# Mutating a minibinder against a Cys-tRNA deacylase

The target was the Cys-tRNA(Pro)/Cys-tRNA(Cys) deacylase of a Dehalococcoidia bacterium.

Target sequence: MASGTRRKLQSQRKLESMGVAYELVTFDPSIRAAELVAAAAGEDPAAVFKTLVVVDVRPGIRPILAVVPSNRELDLKLLAKHMSTRKLTMASHAEAERLTGLKVGGISALVLAGRGWPVFLDASAQGHDSILVSGGERGVDLRLAPADFIRVTGSVLVGLTA

Starting binder sequence: SIEEFKEILRIYIRYFRNNIRRFARRSRRLARRLIRLLRRYIRLRSRRERRRVLRELIRVLRRLEREFRRDGQKQAYRQARAMRKTVERRLRQ

Computed backbone of the complex, before any changes:
């Protein structure tokens, strides 16, 4: 294997096709929790974002992606205000993997951007020049500007954490 | 949880151990003290003693941040700052 022949992830190809600058950040793939990823990468845990899958209690409704800092909890009441109906609940890990086709620790709004699922980004992202998000597989994050993340994912910037 | 926090601290120990020879002399001395404090925290049982160590960790980390910034050690600076923010959040709990 020659150096520099690393296979590109779907998320990397998507960003490059849209002319988005990003930095690849790799870490031990056994690290799954986003706050541990922040420690491994030497990032402010408030700048490392986790992607949570939220489902309507009614069957057949598209999931929602909520993107929040690794060191904060999603407030479902805040999210529900932006969805105008709803009894929302967190998908279980198994349900999240089934719905996304991705492993927990590798769930990526960048990969899922083409699914037509609503994406919400916690407003705290605007306080950072760049954020880390999953690249779509364990052991790989991508660092990019929040504005670029919004453009690629079509995410809505709202307050999601108390 | 305390166990999750200890796991975070072990990741920081690994970083500083693996990179210590790249630091200037004063930063190496502070990094060794940092590692000793982190290991002490992990083995302590008393909440009072653990909180005392967290306060000392913050002081050492602030000194490391200054030294790393002066020395142009950008990644080490990021690590020390990230750890300090994590420790500060824990101390508020």
């Amino acid at each position: 294997m020659a150096s520099g022949t690393r296979r590109k992830l779907q998320s990397q190809r998507k960003l490059e096709s849209m002319g988005v600058a990003y930095e690849l950040v790799t870490f031990d793939p056994s690290i799954r929790a986003a706050e541990l990823v922040a420690a491994a990468a030497g990032e402010d845990p408030a700048a490392v974002f986790k992607t949570l899958v939220v489902v309507d209690v009614r069957p057949g409704i598209r999931p929602i992606l909520a993107v929040v800092p690794s060191n904060r909890e999603l407030d479902l009441k805040l999210l529900a205000k932006h969805m105008s109906t709803r009894k929302l609940t967190m998908a279980s890990h198994a349900e999240a993997e089934r719905l996304t086709g991705l492993k927990v620790g590798g769930i990526s709004a960048l990969v899922l951007a083409g699914r037509g699922w609503p994406v919400f980004l916690d407003a705290s992202a605007q306080g950072h020049d760049s954020i880390l998000v999953s690249g779509g597989e364990r052991g790989v994050d991508l660092r990019l500007a929040p504005a670029d993340f919004i453009r690629v994912t079509g995410s809505v910037l709202v307050g999601l954490t108390a | 949880s305390i166990e999750e926090f200890k796991e975070i601290l072990r990741i920081y120990i690994r970083y500083f151990r693996n990179n210590i020879r790249r630091f200037a002399r004063r930063s190496r001395r502070l990094a060794r003290r940092l590692i000793r404090l982190l290991r002490r925290y992990i083995r302590l049982r008393s909440r009072r003693e653990r909180r005392r160590v967290l306060r000392e960790l913050i002081r050492v980390l602030r000194r490391l941040e200054r030294e790393f910034r002066r020395d142009g050690q950008k990644q080490a600076y990021r690590q020390a700052r990230a750890m300090r923010k994590t420790v500060e959040r824990r101390l508020r709990q």

Every structure and every effect on binding described here was computed, and none was measured.

## Design 1: Glu4→Lys, Gln79→Val, Lys85→Arg

With these mutations, predicted binding decreased relative to the starting binder, which remained the template. In the binder's fourth helix, Gln79 had rested against target Gly42 and Lys85 had formed a salt bridge with target Asp44; Glu4, in the first helix, had no lasting partner. The mutant could not be placed reliably on the target. Arginine preserves the charge at 85, but valine is a poor helix former and may have suited position 79 badly.

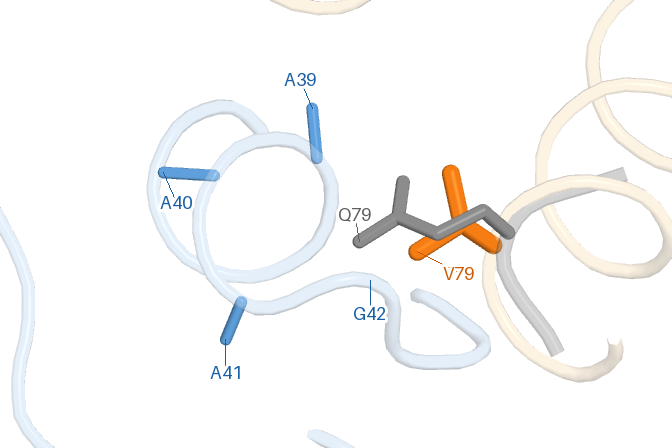
Gln79→Val beside target Ala39 to Gly42, with the old side chain gray, the new one orange and target residues blue. Dashes in these pictures mark polar contacts in a single prediction; the text follows the consensus of the predictions, so the two can differ.

## Design 2: Gln75→Met, Arg78→Ile, Thr86→Gly

This design was predicted to bind more loosely than the template, and its pose was uncertain. Binder Gln75 had hydrogen-bonded to the backbone of target Ala41, which a methionine side chain cannot replicate. Thr86 had only grazed target Pro45, but glycine tends to loosen helices. Removing Arg78 from beside the similarly charged target Arg143 brought no net benefit in this combination.

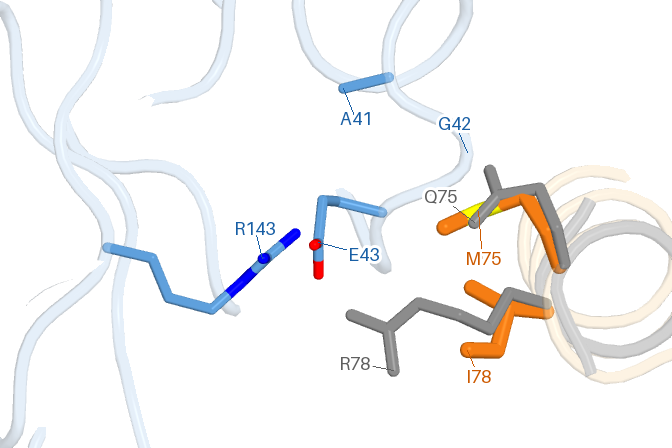
Gln75→Met and Arg78→Ile laid onto the template's pose, near target Ala41, Glu43 and Arg143.

## Design 3: Arg78→Ala, Gln79→Asn, Ala82→Ile

These mutations impaired modelled binding and left no dependable pose. Binder Gln79 and Ala82 had lain against the target loop, both at Gly42 and the latter also at Glu43. Alanine lets a helix approach closely, so isoleucine may have crowded the loop, although the other two mutations could equally have been responsible.

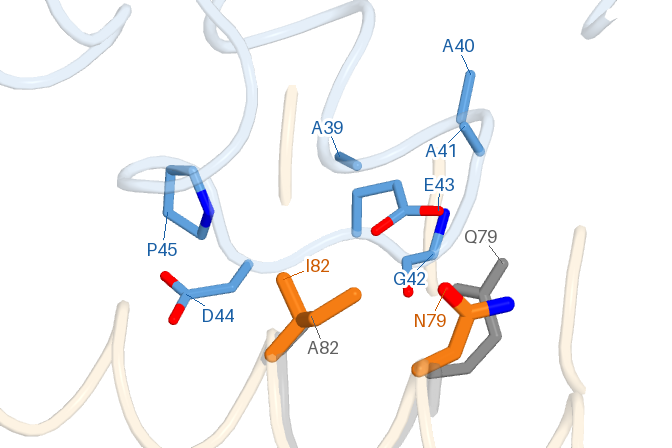
Gln79→Asn and Ala82→Ile laid onto the template's pose, along target Ala39 to Pro45.

## Design 4: Arg89→Tyr

With Arg89→Tyr, binding was expected to increase, and this design became the template. Arg89, late in the binder's fourth helix, had merely brushed target Glu35 and Asn71. Tyrosine instead settled against target Arg72. An aromatic ring is a good neighbor for arginine, which plausibly explained a gain that came despite the loss of the salt bridge between binder Lys85 and target Asp44.

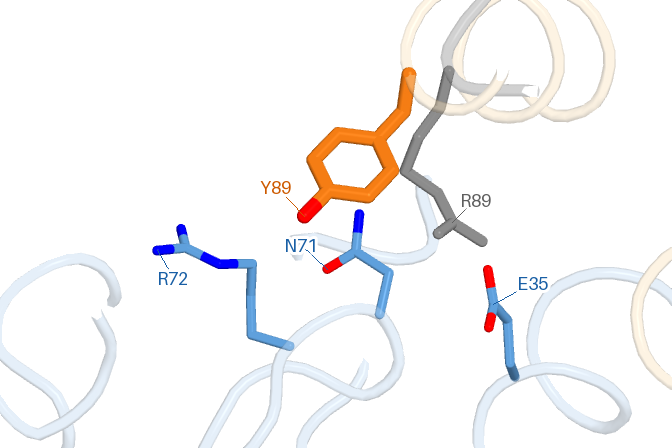
Arg89→Tyr among target Glu35, Asn71 and Arg72.

## Design 5: Glu4→Ala, Glu7→Asn, Ile11→Leu

This design was predicted to bind far more loosely, with no trustworthy placement. In the binder's first helix, Glu7 had leaned on target Leu36, while Ile11 covered Leu36, Ala39 and Ala40 of the same target helix. Leucine is as hydrophobic as isoleucine but branches differently, and asparagine is shorter than glutamate. Either could have spoiled the fit; Glu4 had no steady contact to lose.

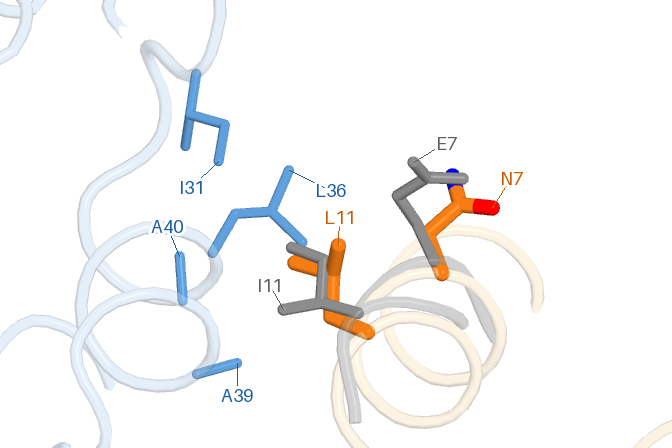
Ile11→Leu and Glu7→Asn facing target Ile31, Leu36, Ala39 and Ala40.

## Design 6: Ile11→Lys, Arg78→His, Lys85→Ala

These mutations severely impaired predicted binding, and the pose was unresolved. Lysine at binder position 11 would bring a charge onto the nonpolar patch of target Leu36, Ala39 and Ala40, a likely cost. The design also gave up Lys85's remaining contact with target Asp44 and replaced the arginine near target Arg143.

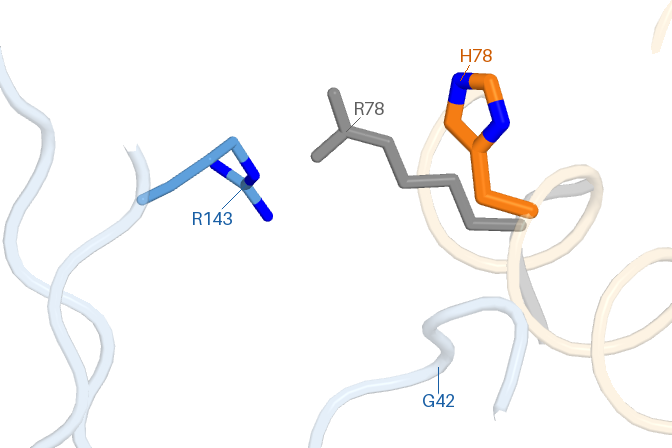
Arg78→His laid onto the template's pose, near target Gly42 and Arg143.

## Design 7: Ile8→Val, Thr86→Val, Tyr89→His

Here binding was expected to fall sharply, and no reliable complex emerged. Binder Ile8 had touched target Glu35 and Leu36, which the shorter valine might have struggled to reach. Histidine replaced the larger ring that had met target Arg72. Any effect of valine at 86, where threonine had skimmed target Pro45, was hidden by the accompanying mutations.

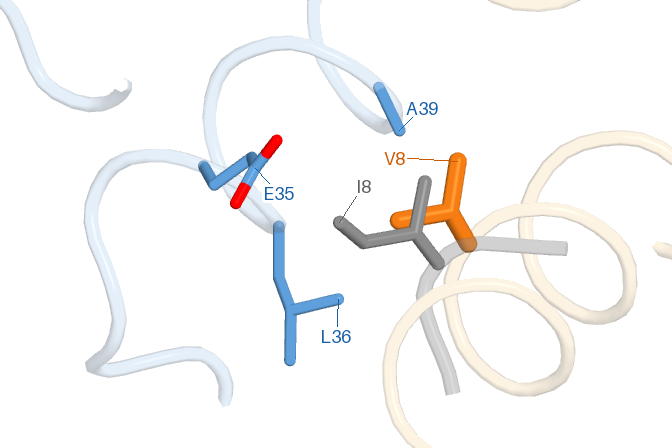
Ile8→Val opposite target Glu35, Leu36 and Ala39.

## Design 8: Ile8→Met

The Ile8→Met design was predicted to bind more loosely than the template. Methionine kept isoleucine's contacts with target Glu35 and Leu36 and extended to Ala39. However, binder Glu4 now sat close to target Glu35. Repulsion between these carboxylates may have outweighed the broader hydrophobic contact.

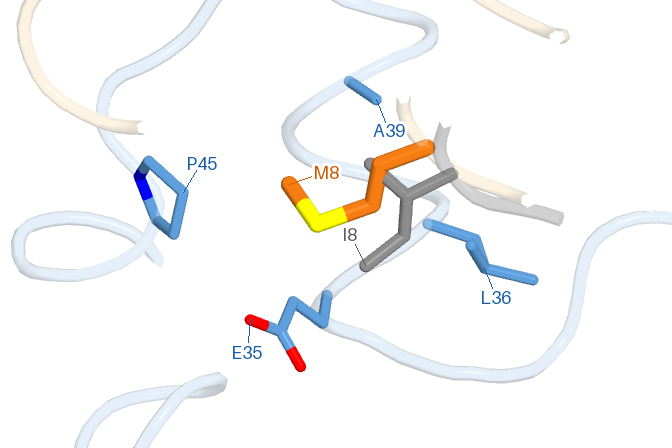
Ile8→Met near target Glu35, Leu36, Ala39 and Pro45.

## Design 9: Glu4→Met, Ile8→Met, Tyr15→Asn

This combination improved modelled binding and became the template. Binder Met8 again reached target Glu35, Leu36 and Ala39, but position 4 was now uncharged, and its methionine lay against target Ala33 and Leu36. Where Tyr15 had made no steady contact, Asn15 hydrogen-bonded to the backbone of target Ala39 and Ala40; a small amide is well suited to exposed backbone near a helix end. Meanwhile, binder Lys85 and Tyr89 drew back from target Asp44 and Arg72.

Since Met8 alone had lowered predicted binding, the gain depended on Met4, Asn15 or both. A mutation that costs something in one setting can still belong to a better combination.

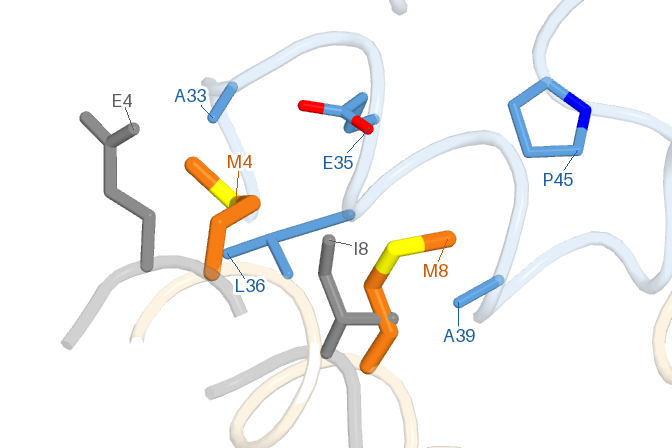
Ile8→Met and Glu4→Met against target Ala33, Glu35, Leu36 and Ala39.

## Design 10: Glu7→Ala, Met8→Tyr, Asn15→Asp

With these mutations, expected binding dropped steeply and the pose became uncertain. Alanine shortened the binder side chain that had met target Leu36, and tyrosine put a rigid ring where flexible Met8 had fitted. Aspartate resembles asparagine in shape but lacks its donor group, so it could not donate hydrogen bonds to the backbone carbonyls of target Ala39 and Ala40. Each was a plausible liability.

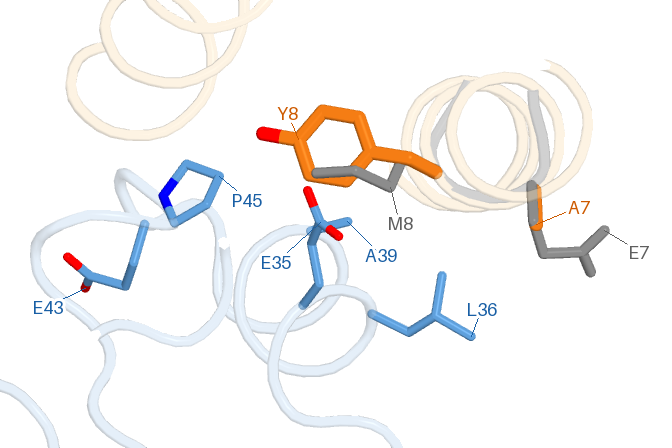
Met8→Tyr and Glu7→Ala near target Glu35, Leu36 and Ala39.

## Design 11: Ile11→Val, Tyr12→Phe, Gln79→Arg

This design was predicted to bind much more weakly and could not be positioned with confidence. Valine trimmed binder Ile11 over target Leu36, Ala39 and Ala40, while phenylalanine removed the hydroxyl from Tyr12, a neighbor of target Ala39. Arginine added length and charge opposite target Gly42. Their separate effects could not be read from this design.

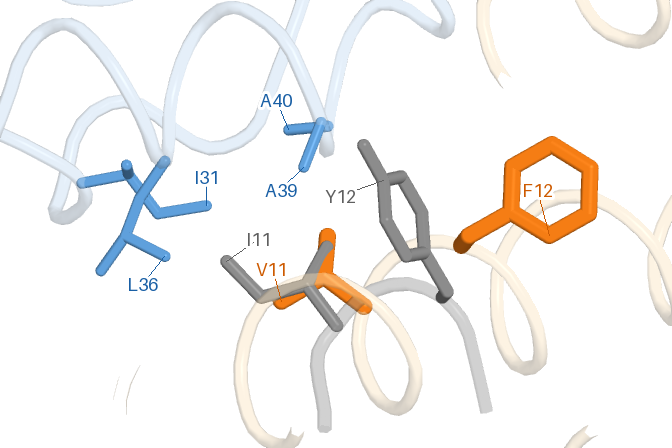
Ile11→Val and Tyr12→Phe facing target Leu36, Ala39 and Ala40.

## Design 12: Arg78→Trp

Arg78→Trp alone greatly impaired predicted binding, leaving no credible pose. Binder Arg78's proximity to target Arg143 had looked unfavorable, yet every design that replaced it, whether with a small or a large residue, fared worse. Its positive charge may have complemented the nearby acidic target loop, and tryptophan's bulk may have added a further penalty.

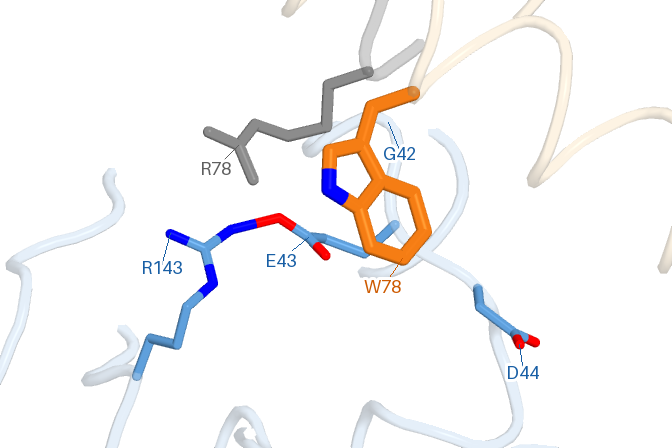
Arg78→Trp near target Gly42, Glu43, Asp44 and Arg143.

## Design 13: Met4→Lys, Glu7→Met, Ala82→Glu

For this design, binding was expected to decrease greatly, and the placement was unreliable. Binder Ala82 had sat against target Glu43, so glutamate would introduce both bulk and a repelling charge. Lysine also replaced the nonpolar Met4 over target Ala33 and Leu36. Methionine at 7 looked compatible with Leu36, but its own effect remained unknown.

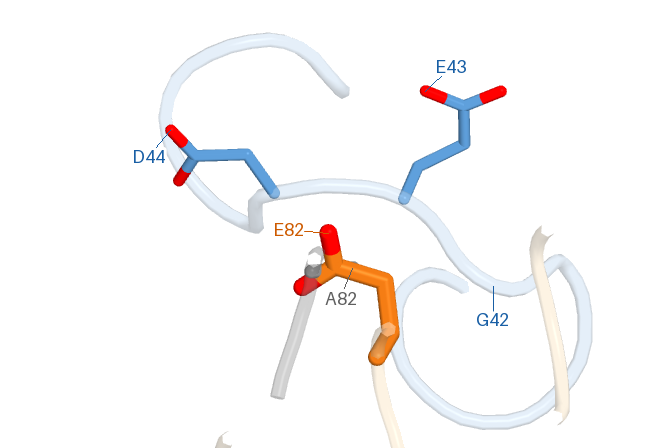
Ala82→Glu beside target Gly42, Glu43 and Asp44.

## Design 14: Tyr12→Phe

The Tyr12→Phe design was predicted to bind far more loosely, again without a dependable pose. Binder Tyr12 had rested on target Ala39 with no identified hydrogen bond, so its contacts did not explain why the hydroxyl mattered. This mutation alone could have accounted for design 11, which therefore said little about Val11 or Arg79.

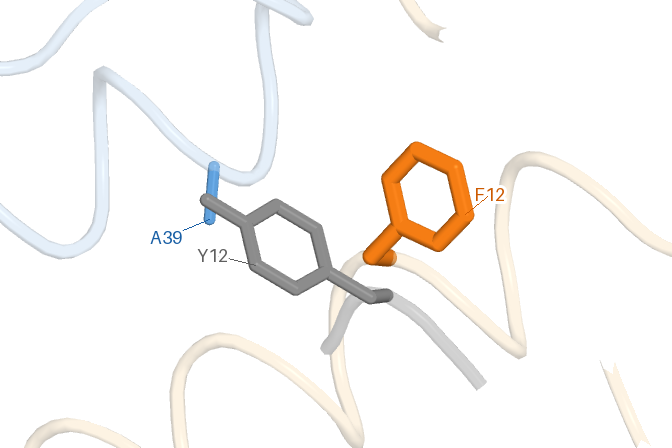
Tyr12→Phe next to target Ala39.

## Design 15: Lys85→His, Thr86→Val, Tyr89→Asn

These mutations improved predicted binding, and the design became the template. Binder Lys85 had been in only marginal contact with target Asp44, whereas His85 hydrogen-bonded to it. Val86 nestled against target Pro45, probably because exchanging threonine's hydroxyl for a methyl suited the nonpolar ring. Asn89 had no steady partner, but Tyr89 had by then only grazed target Asn71 and Arg72. Binder Met8 also lost touch with target Glu35. The new contacts at 85 and 86 offered a likely explanation, though neither was tested alone.

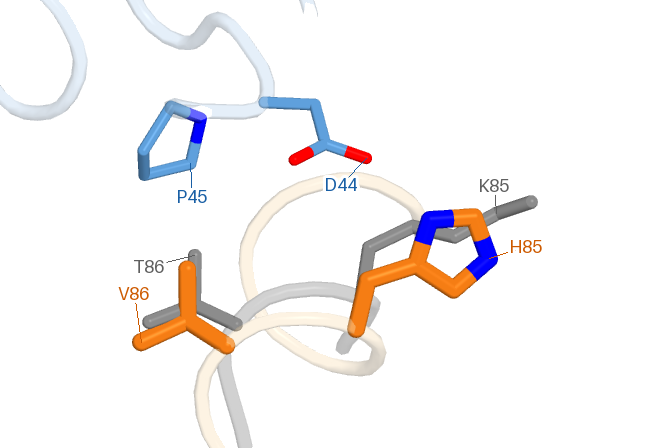
Lys85→His and Thr86→Val against target Asp44 and Pro45.

## Design 16: Phe5→Met, Phe23→Tyr, Asn89→Tyr

With these mutations, expected binding decreased and the template was kept. Binder positions 5, in the first helix, and 23, in a loop, had no steady target contact before or after. The restored Tyr89 only brushed target Arg72. Nothing at the interface clearly explained the decline, which may have arisen within the binder's own fold.

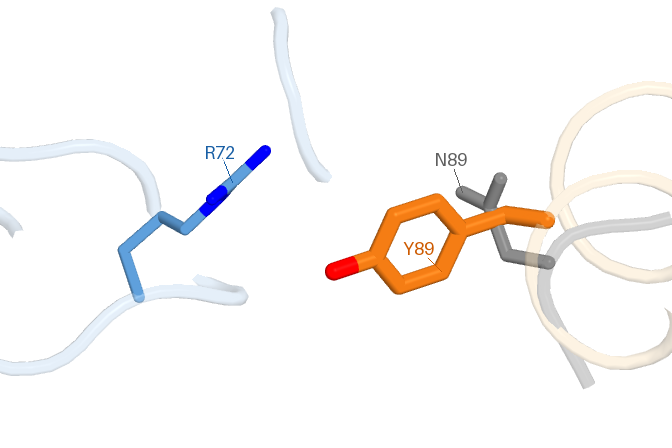
Asn89→Tyr near target Arg72.

## Design 17: Met83→Gln, Val86→Thr, Asn89→Tyr

This design was predicted to bind far more loosely than the template. Binder Tyr89 gained a hydrogen bond to target Arg72, and Thr86 still met target Pro45, though with a more polar surface than valine. Neither methionine nor glutamine at 83 engaged the target steadily. The contacts did not explain so large a loss; Met83 may have supported the binder's structure. An added hydrogen bond was no guarantee of a better design.

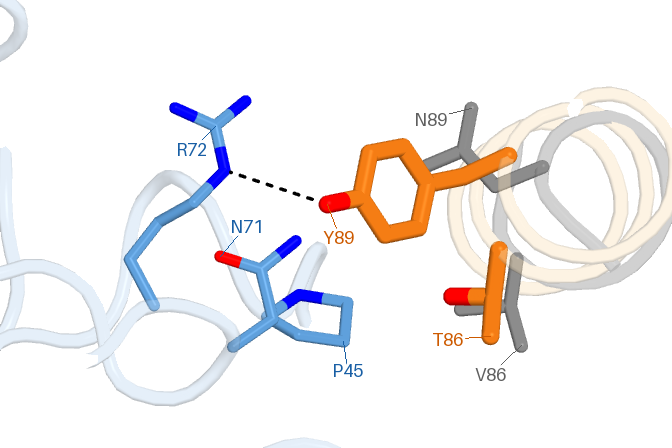
Val86→Thr and Asn89→Tyr with target Pro45, Asn71 and Arg72.

## The best design and what the predictions favor

Design 15 was the best overall, with a confidently modelled interface and far stronger predicted binding than the starting binder. It carried Glu4→Met, Ile8→Met, Tyr15→Asn, Lys85→His, Thr86→Val and, by way of tyrosine, Arg89→Asn.

Final binder sequence: SIEMFKEMLRIYIRNFRNNIRRFARRSRRLARRLIRLLRRYIRLRSRRERRRVLRELIRVLRRLEREFRRDGQKQAYRQARAMRHVVENRLRQ

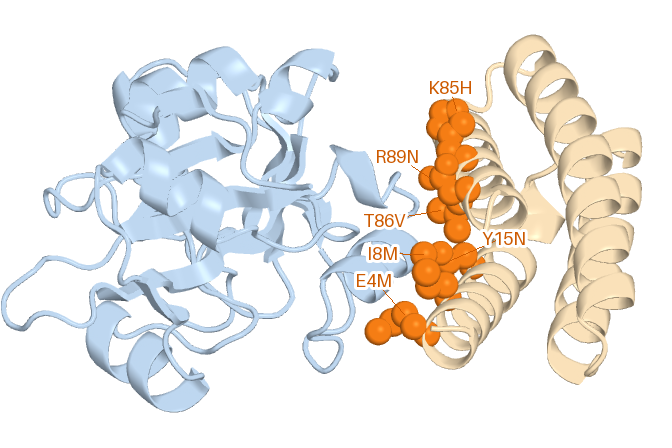
The final complex, with the target pale blue, the binder pale orange and side chains that differ from the start as orange spheres.

On the binder's first helix, the predictions favored nonpolar Met4, Met8 and Ile11 over the target's Leu36, Ala39 and Ala40 patch. Glu7 flanked target Leu36, Tyr12 met Ala39 and needed its hydroxyl, and Asn15 supplied a small amide for the target backbone.

On the fourth helix, they favored a close fit along target Gly42 to Pro45: Gln79 at Gly42, a small Ala82 against Glu43 and Asp44, hydrogen-bonding His85 at Asp44 and nonpolar Val86 at Pro45. Binder Arg78 formed a salt bridge with target Glu43 in the final model and was worth keeping despite nearby Arg143. Tyrosine at 89 helped early but proved dispensable.

The clearest mutations to avoid were Tyr12→Phe and Arg78→Trp, each very costly alone in the predictions. More tentatively, the models argued against pairing Glu4 with Met8, placing lysine over the nonpolar patch, and putting bulk or negative charge at binder position 82.